Substitutions in a minibinder against a Mitsuokella multacida DUF7227 domain-containing protein

Target, the DUF7227 domain-containing protein: MMESKGHTKVLRHNVAGDMCIHDTDELDGELIRDLSRAYKGVKAYTYTHASKSAENFQLIHKAAENGFVINMSCETLSQVMECRENHVPAVLAVYEWTQKDKAARRIDGITYRLCPASHDKNMTCRDCGKCWKKGRKEVIVFPVHGTNKKKTRAFLMDF

Starting minibinder, 76 residues: SKIRRIKRLMRALQHAQVEVDDGSDDEDDDEKKKAQVKVIVSLFRKVLGESGLSKEEEKELNEMMKSLIAQLLRQQ

Predicted structure:
């Protein structure tokens, strides 16, 4: 991709495009480097549930240097704190957003922002832009939707 | 091997999805699908062109590319 095209295009690498070593929660460093090179000249981003290890954080940092923003998916505040301490952009999956009339909340110096596209049908990720913002410190919160929501009750919190 | 690595990369790249308007073009479902496939084909060709492939390797990976593109046109 030409760099001029990267200015007007943002690509999402969907989670179905598994970036982990087969049957592990470890990021495949060779694949991450290859993806980062392939996406050079285009703003690209994704989410991962890979383990929150020093090795995986280093790979995420290297991808970010090349413009490929990899968000770490979190389910607990402890996991978010781990990502923030290591300067890794995080998103938080929750069972339900319970903060009536608020689009964000602040806990221990960290801002947690409800994803605008999750509750405003007129808002899209392209209008928001936060998930591909390099160096993002805000944590984007994604409430679970759909018919399988109840299955997540055992491991997702109300927020 | 080099071929296995490129095949894995191509399988991963098929999941790239356009998030940003490219000049306020049409937004109907069929045009969105064509735009997604076009971006993915562009990524495949970039990877293949940069990989220093032998003619046999090119032939094999071009066949894989055609197969993946046909697959994308069916399911997206």
């Amino acid at each position: 991709m030409m760099e001029s095209k990267g200015h007007t295009k943002v690509l999402r690498h969907n989670v179905a495009g598994d970036m982990c070593i087969h049957d592990t929660d470890e990021l495949d460093g060779e694949l991450i480097r290859d993806l980062s090179r392939a996406y050079k000249g285009v703003k690209a981003y994704t989410y991962t549930h890979a383990s929150k290890s020093a090795e995986n954080f280093q790979l995420i940092h290297k991808a970010a240097e090349n413009g490929f923003v990899i968000n770490m998916s979190c389910e607990t505040l402890s996991q978010v704190m781990e990502c923030r301490e290591n300067h890794v952009p995080a998103v938080l999956a929750v069972y339900e957003w319970t903060q009536k009339d608020k689009a964000a909340r602040r806990i221990d110096g960290i801002t947690y922002r409800l994803c605008p596209a999750s509750h405003d049908k007129n808002m899209t990720c392209r209008d928001c832009g936060k998930c591909w913002k390099k160096g993002r410190k805000e944590v984007i919160v994604f409430p679970v939707h759909g018919t399988n929501k109840k299955k997540t009750r055992a491991f997702l919190m109300d927020f | 091997s080099k071929i296995r690595r490129i095949k894995r990369l191509m399988r991963a790249l098929q999941h790239a999805q356009v998030e940003v308007d490219d000049g306020s073009d049409d937004e109907d479902d069929d045009e969105k699908k064509k735009a997604q496939v076009k971006v993915i084909v562009s990524l495949f060709r970039k990877v293949l062109g940069e990989s220093g492939l032998s003619k046999e390797e090119e032939k094999e990976l071009n066949e894989m590319m055609k197969s993946l593109i046909a697959q994308l046109l069916r399911q997206q």

Every structure and binding outcome described here was computed rather than measured.

The site had two main parts. A target helix presented Leu31, Leu35, Ala38 and Tyr39, bordered by acidic Asp28, Glu30 and Asp34, to the binder's first two helices. Beside it, the target segment from Val10 to Asn14 paired with the binder's strand through backbone hydrogen bonds. Each round altered the reference, meaning the best binder so far.

1. Arg5 was changed to Lys, Leu9 to Gln and Leu43 to Val. Arg5 had formed a salt bridge with target Asp34, while the leucines had covered target Asp34, Leu35 and Tyr39. Once these substitutions were introduced, the design became a far weaker binder in the prediction. It could not be placed reliably, perhaps because polar Gln and shorter Val covered the target helix poorly.

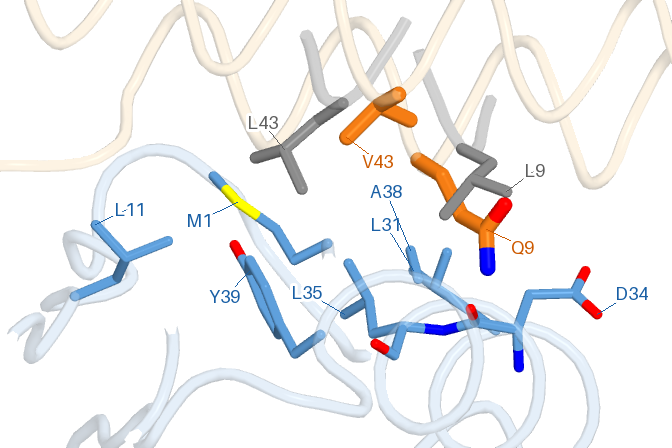
Leu43 to Val and Leu9 to Gln, overlaid on the earlier pose, with old side chains gray, new ones orange and target residues, including Leu35 and Tyr39, blue. These views use one predicted model apiece and draw its polar contacts as dashes; only those that persist from model to model count as bonds in the text.

2. Arg8 was changed to Glu and Ala12 to Phe. Arg8 had bonded to target Asp28 and the Cys20 backbone, and Ala12 had grazed target His13, Gly17, Leu31 and Leu35. According to the prediction, the pair made the binder much worse at holding the target. No dependable arrangement emerged; Glu may have been repelled by Asp28, and Phe may have overfilled a narrow space.

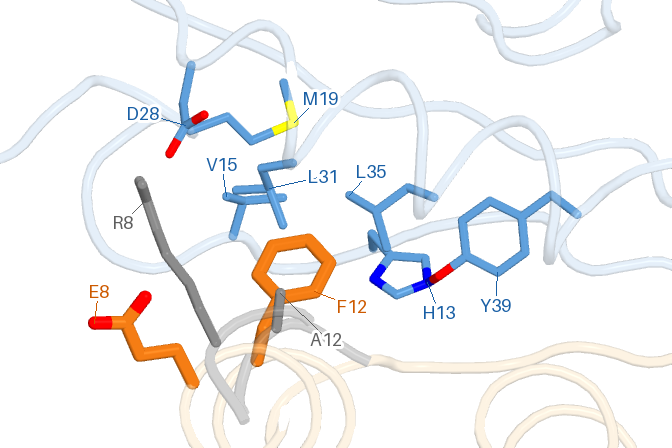
Ala12 to Phe and Arg8 to Glu, with target His13, Asp28, Leu31 and Leu35.

3. Ala12 was changed to Ser and Glu19 to Val. Ala12 had made only glancing contacts, whereas Glu19, on the strand, had touched target Val10 and hydrogen-bonded to target Tyr45. Owing to these substitutions, the modelled interaction was reinforced, and the variant became the reference. Ser12 hydrogen-bonded to target His13 and the Gly17 backbone, Val19 lay against target Arg12, Tyr45 and Trp132, and binder Leu9 reached target Leu31. A small hydroxyl among polar partners and a strand-favoring, nonpolar residue beside aromatic rings could each have helped.

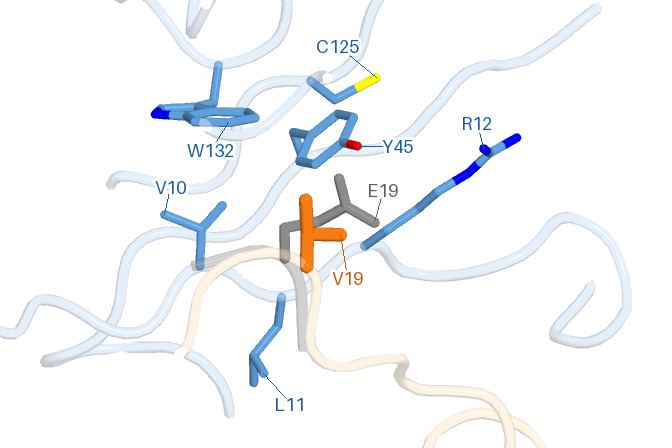
Glu19 to Val, with target Val10, Arg12, Tyr45 and Trp132.

4. Leu13 was changed to Phe, Val19 to Arg and Asp25 to Gly. Leu13 had touched target Leu35, Ala38 and Tyr39, Val19 had met the aromatic patch, and Asp25 had paired with target Arg126. Relative to the reference, predicted binding deteriorated sharply. Phe13 lost Leu35, while the Arg126 salt bridge and binder Ser12's hydrogen bonds disappeared. Arg19 bonded to target Tyr45 but sat near target Arg12, suggesting charge repulsion.

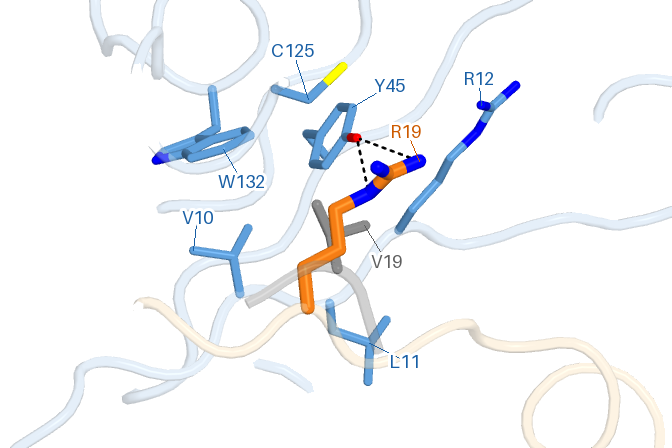
Val19 to Arg, with target Arg12, Tyr45 and Trp132.

5. Gly23, a loop residue without a steady partner, was changed to Ala, and Leu43, which had rested on target Tyr39, to Phe. With both in place, the binder was predicted to be far weaker. Phe43 met target Ala38 instead, and binder Arg5, Leu9 and Ser12 lost contacts, suggesting that the ring displaced the binder.

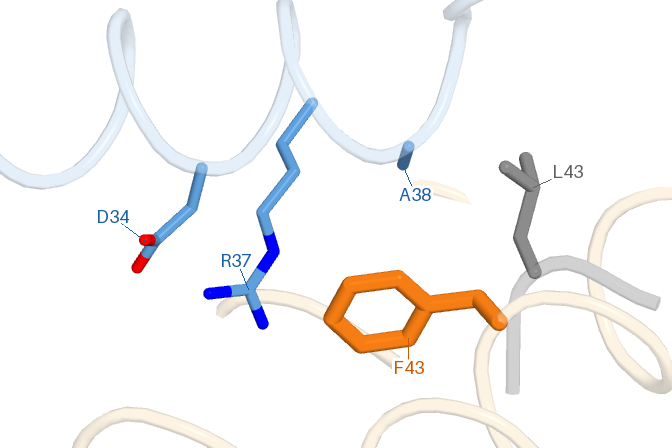
Leu43 to Phe, with the old binder overlaid on the new pose beside target Asp34, Arg37 and Ala38.

6. Leu13 was changed to Phe and Gln17 to Asp. Leu13 had lain on the target helix, and Gln17 had both touched and hydrogen-bonded to target Asn14. The prediction showed a much poorer hold on the target. Asp17 kept the bond without the packing. As in round 4, Phe13 lost target Leu35 and binder Ser12 lost its hydrogen bonds, making the shared ring a plausible cause.

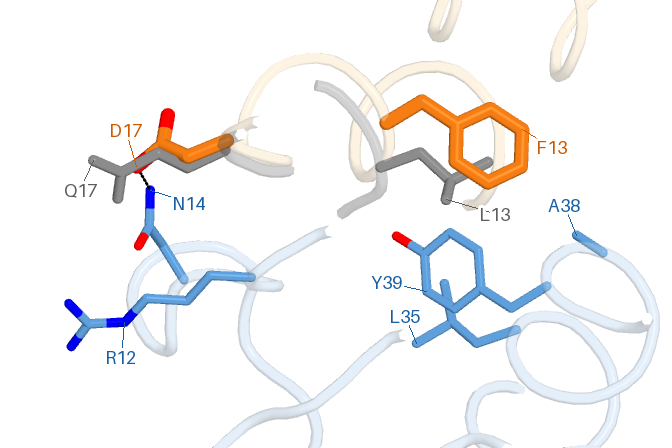
Gln17 to Asp and Leu13 to Phe, with target Asn14, Leu35, Ala38 and Tyr39.

7. Arg5 was changed to Leu, Leu43 to Met and Lys46 to Thr. Arg5 had engaged target Glu30 and Asp34, Leu43 target Tyr39, and Lys46 the backbone of target Arg37, Ala38 and Lys40. These substitutions severely undermined the computed interaction, leaving no trustworthy pose. Leu could not form a salt bridge, and Thr was probably too short to cap the end of the target helix.

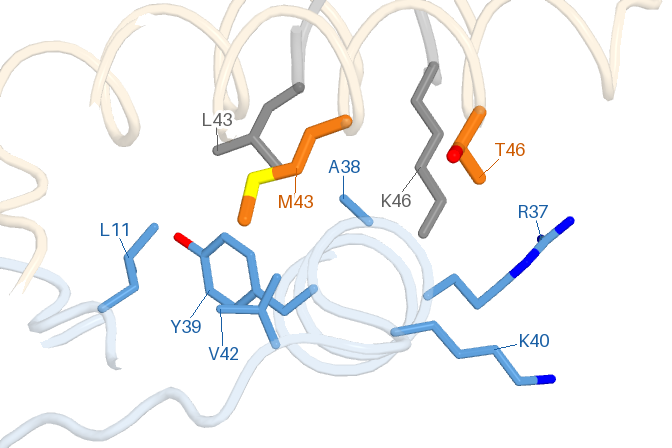
Leu43 to Met and Lys46 to Thr, with target Arg37, Ala38, Tyr39 and Lys40.

8. Leu9 was changed to Ile, Gln17 to Tyr and Gly23 to Gln. Leu9 had spanned target Leu31, Asp34 and Leu35, Gln17 had bonded to target Asn14, and Gly23 had no lasting partner. Against the reference, modelled binding fell steeply. Ile9 retained only Asp34, and Tyr17 only its backbone bond to target Arg12. Ile branches closer to the backbone, which may have kept it from both target leucines.

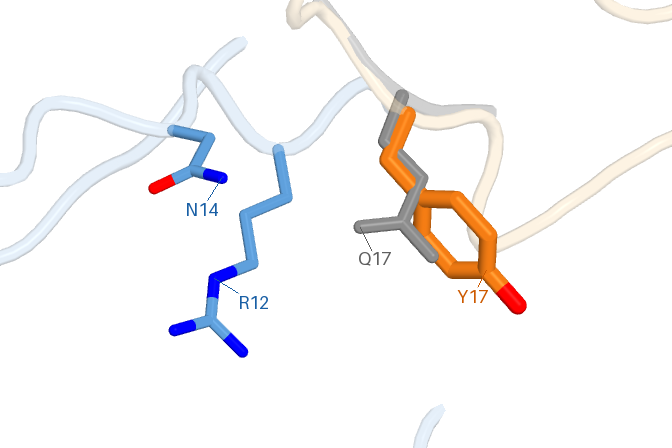
Gln17 to Tyr, with target Arg12 and Asn14.

9. Arg8 was changed to Trp, His15 to Thr and Val20 to His. On the target, Arg8 had bonded to the Asp18 and Cys20 backbone, His15 had touched Ala16 and Gly17, and Val20 had met Val10, Arg126 and Trp132. Once altered, the design became a far weaker predicted binder. Its placement was uncertain, but lost hydrogen bonds and bulky rings at positions 8 and 20 were possible causes.

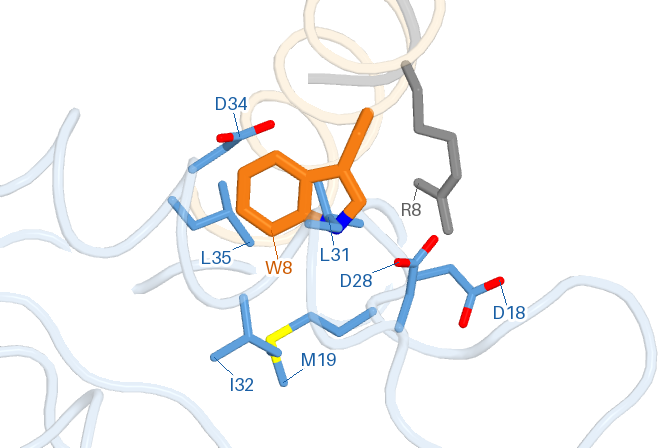
Arg8 to Trp, overlaid on the earlier pose beside target Asp18, Asp28 and Leu31.

10. Asp21 was changed to Glu, Leu43 to Met and Lys46 to Arg. Asp21 had brushed target Arg126, Leu43 had touched target Tyr39, and Lys46 had capped the target helix. According to the prediction, the binder became worse at holding the target. Glu21 gained target Lys9 and Met43 added target Leu11, but Arg46 bonded only to target Ala38, and binder His15 lost its backbone bond to target Asn14. Lysine's compact amine may have fitted the helix-end carbonyls better.

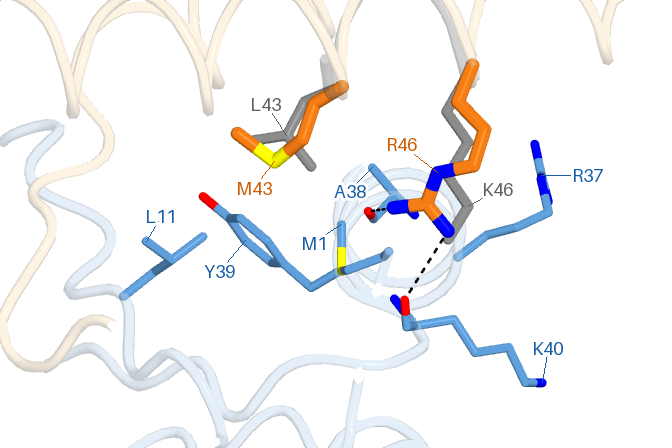
Lys46 to Arg and Leu43 to Met, with target Leu11, Ala38 and Tyr39.

11. Leu9, which had lain across target Leu31, Asp34 and Leu35, was changed to Phe, and Asp25, the partner of target Arg126, to Met. The pair undermined the predicted interaction. Phe9 traded Leu31 for target Ala38, which binder Leu13 no longer touched, and the Arg126 salt bridge vanished. The ring may have crowded its neighbors.

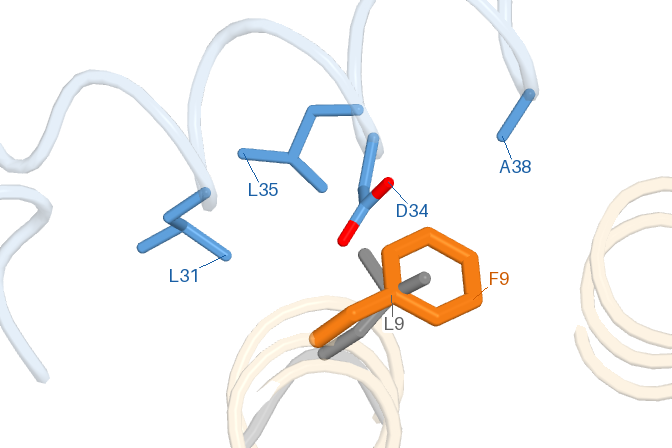
Leu9 to Phe, with target Leu31, Asp34, Leu35 and Ala38.

12. Asp21 was changed to Gly, Val39 to Ala and Met64 to Phe. Asp21 had skimmed target Arg126, Val39 in the second helix had touched target Lys9 and Leu11, and Met64 in the third had no steady target contact. Relative to the reference, predicted binding improved, and all three were carried forward. Gly21 grazed target Thr8 and Lys9, Ala39 and Phe64 made no lasting contact, and binder Leu43 gained Leu11. Smaller Ala may have made room for Leu43, although the contacts did not clearly explain the gain.

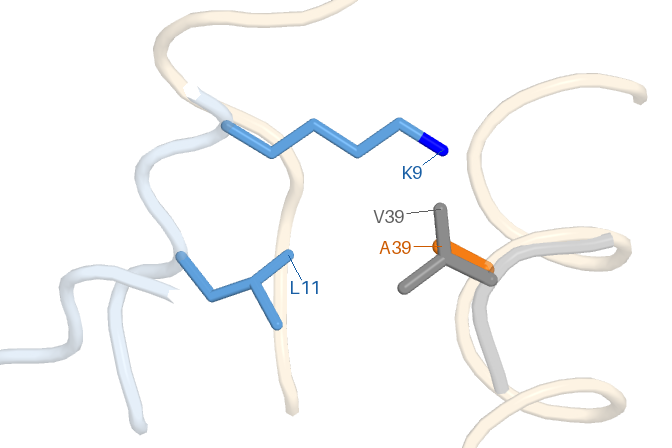
Val39 to Ala, with target Lys9 and Leu11.

13. Ile3 was changed to Val, Val20 to Phe and Ser51 to Asn. Only Val20 had consistently touched the target, at Val10, Arg126 and Trp132. With these substitutions introduced, the binder was expected to be much weaker. No reliable complex was obtained. Phe20, like His20 earlier, was probably too large for the end of the paired strand.

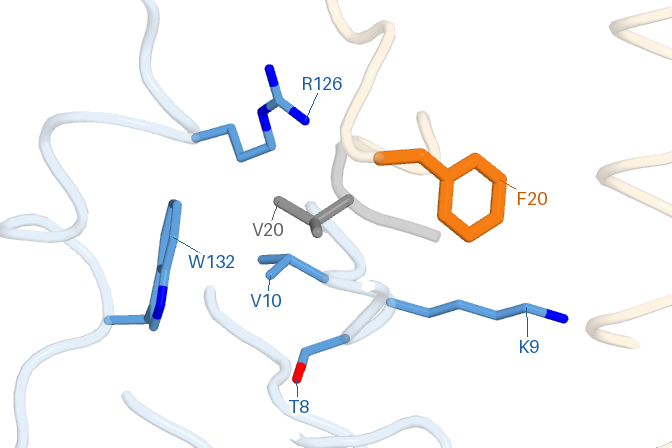
Val20 to Phe, with target Val10, Arg126 and Trp132.

14. Arg5 was changed to Val, Ala16 to Met and Val18 to Ile. Their main target partners had been Asp34, Tyr39 and Leu11, respectively. In the prediction, this made the binder far worse at holding the target, with no well-defined placement. Removal of the salt bridge or crowding along the strand could have been responsible.

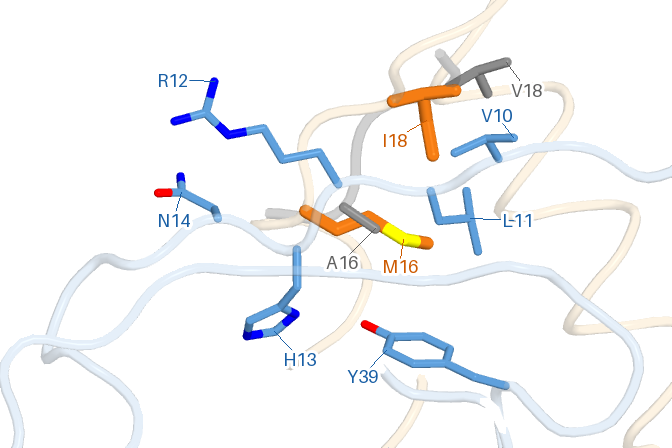
Ala16 to Met and Val18 to Ile, with target Leu11, His13 and Tyr39.

15. Val18 was changed to Trp, Ala39 back to Val and Lys46 to Gln. Val18 had touched target Leu11, Ala39 had no steady partner, and Lys46 had capped the target helix. Owing to these substitutions, the modelled interaction was weakened. Trp18 met target Lys9 and Leu11, and Val39 regained Leu11 as binder Leu43 lost it. Neutral Gln46 bonded only to target Ala38, probably making a poorer cap.

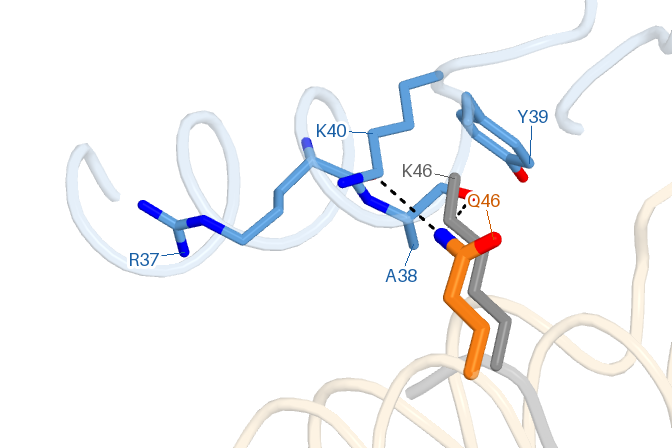
Lys46 to Gln, with target Arg37, Ala38, Tyr39 and Lys40.

16. Leu9 was changed to Arg, Ser12 to Tyr and Ala16 to Glu. Leu9 had covered target Leu31 and Leu35, Ser12 had bonded to target His13 and Gly17, and Ala16 had touched target Tyr39. Compared with the reference, computed binding deteriorated greatly. The binder's position was unresolved, plausibly because charges faced nonpolar surface and Tyr overfilled serine's niche.

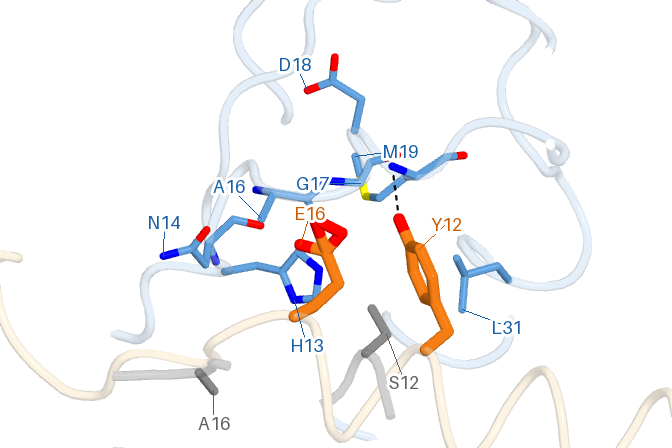
Ser12 to Tyr and Ala16 to Glu, with target His13, Asn14, Gly17 and Leu31.

The best design came from round 12 and was predicted to bind better than the start. It carried Ala12 to Ser, Glu19 to Val, Asp21 to Gly, Val39 to Ala and Met64 to Phe.

Final sequence: SKIRRIKRLMRSLQHAQVVVGDGSDDEDDDEKKKAQVKAIVSLFRKVLGESGLSKEEEKELNEFMKSLIAQLLRQQ

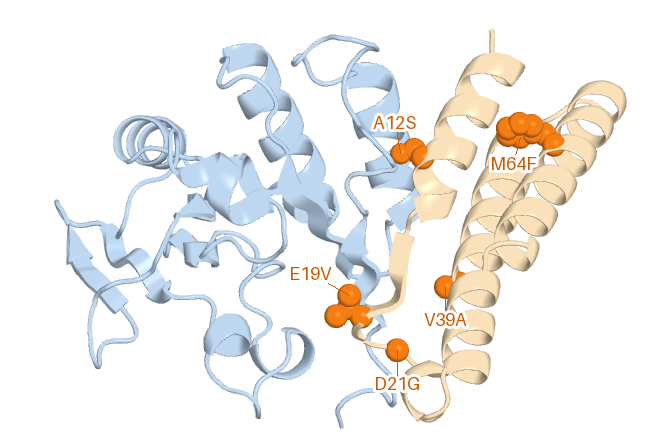
The final complex, with the target pale blue, the binder pale orange and side chains that differ from the start as orange spheres.

No substitution was tested alone, so individual preferences remained inferences. In the binder's first helix, the predictions favored Arg5 and Arg8 opposite target Asp34 and Asp28, Leu9 and Leu13 on the nonpolar face of the target helix, and a small hydrogen-bonding Ser12 beside target His13. Along the strand, they favored backbone pairing, with His15 and Gln17 at target Asn14 and compact, nonpolar Ala16, Val18, Val19 and Val20. In the second helix, they favored a small Ala39, Leu43 against target Leu11 and Tyr39, and Lys46 capping the target helix. They argued against aromatic rings at binder positions 8, 9, 12, 13, 17, 18, 20 and 43, a positive charge beside target Arg12, and replacement of binder Arg5, Arg8 or Lys46.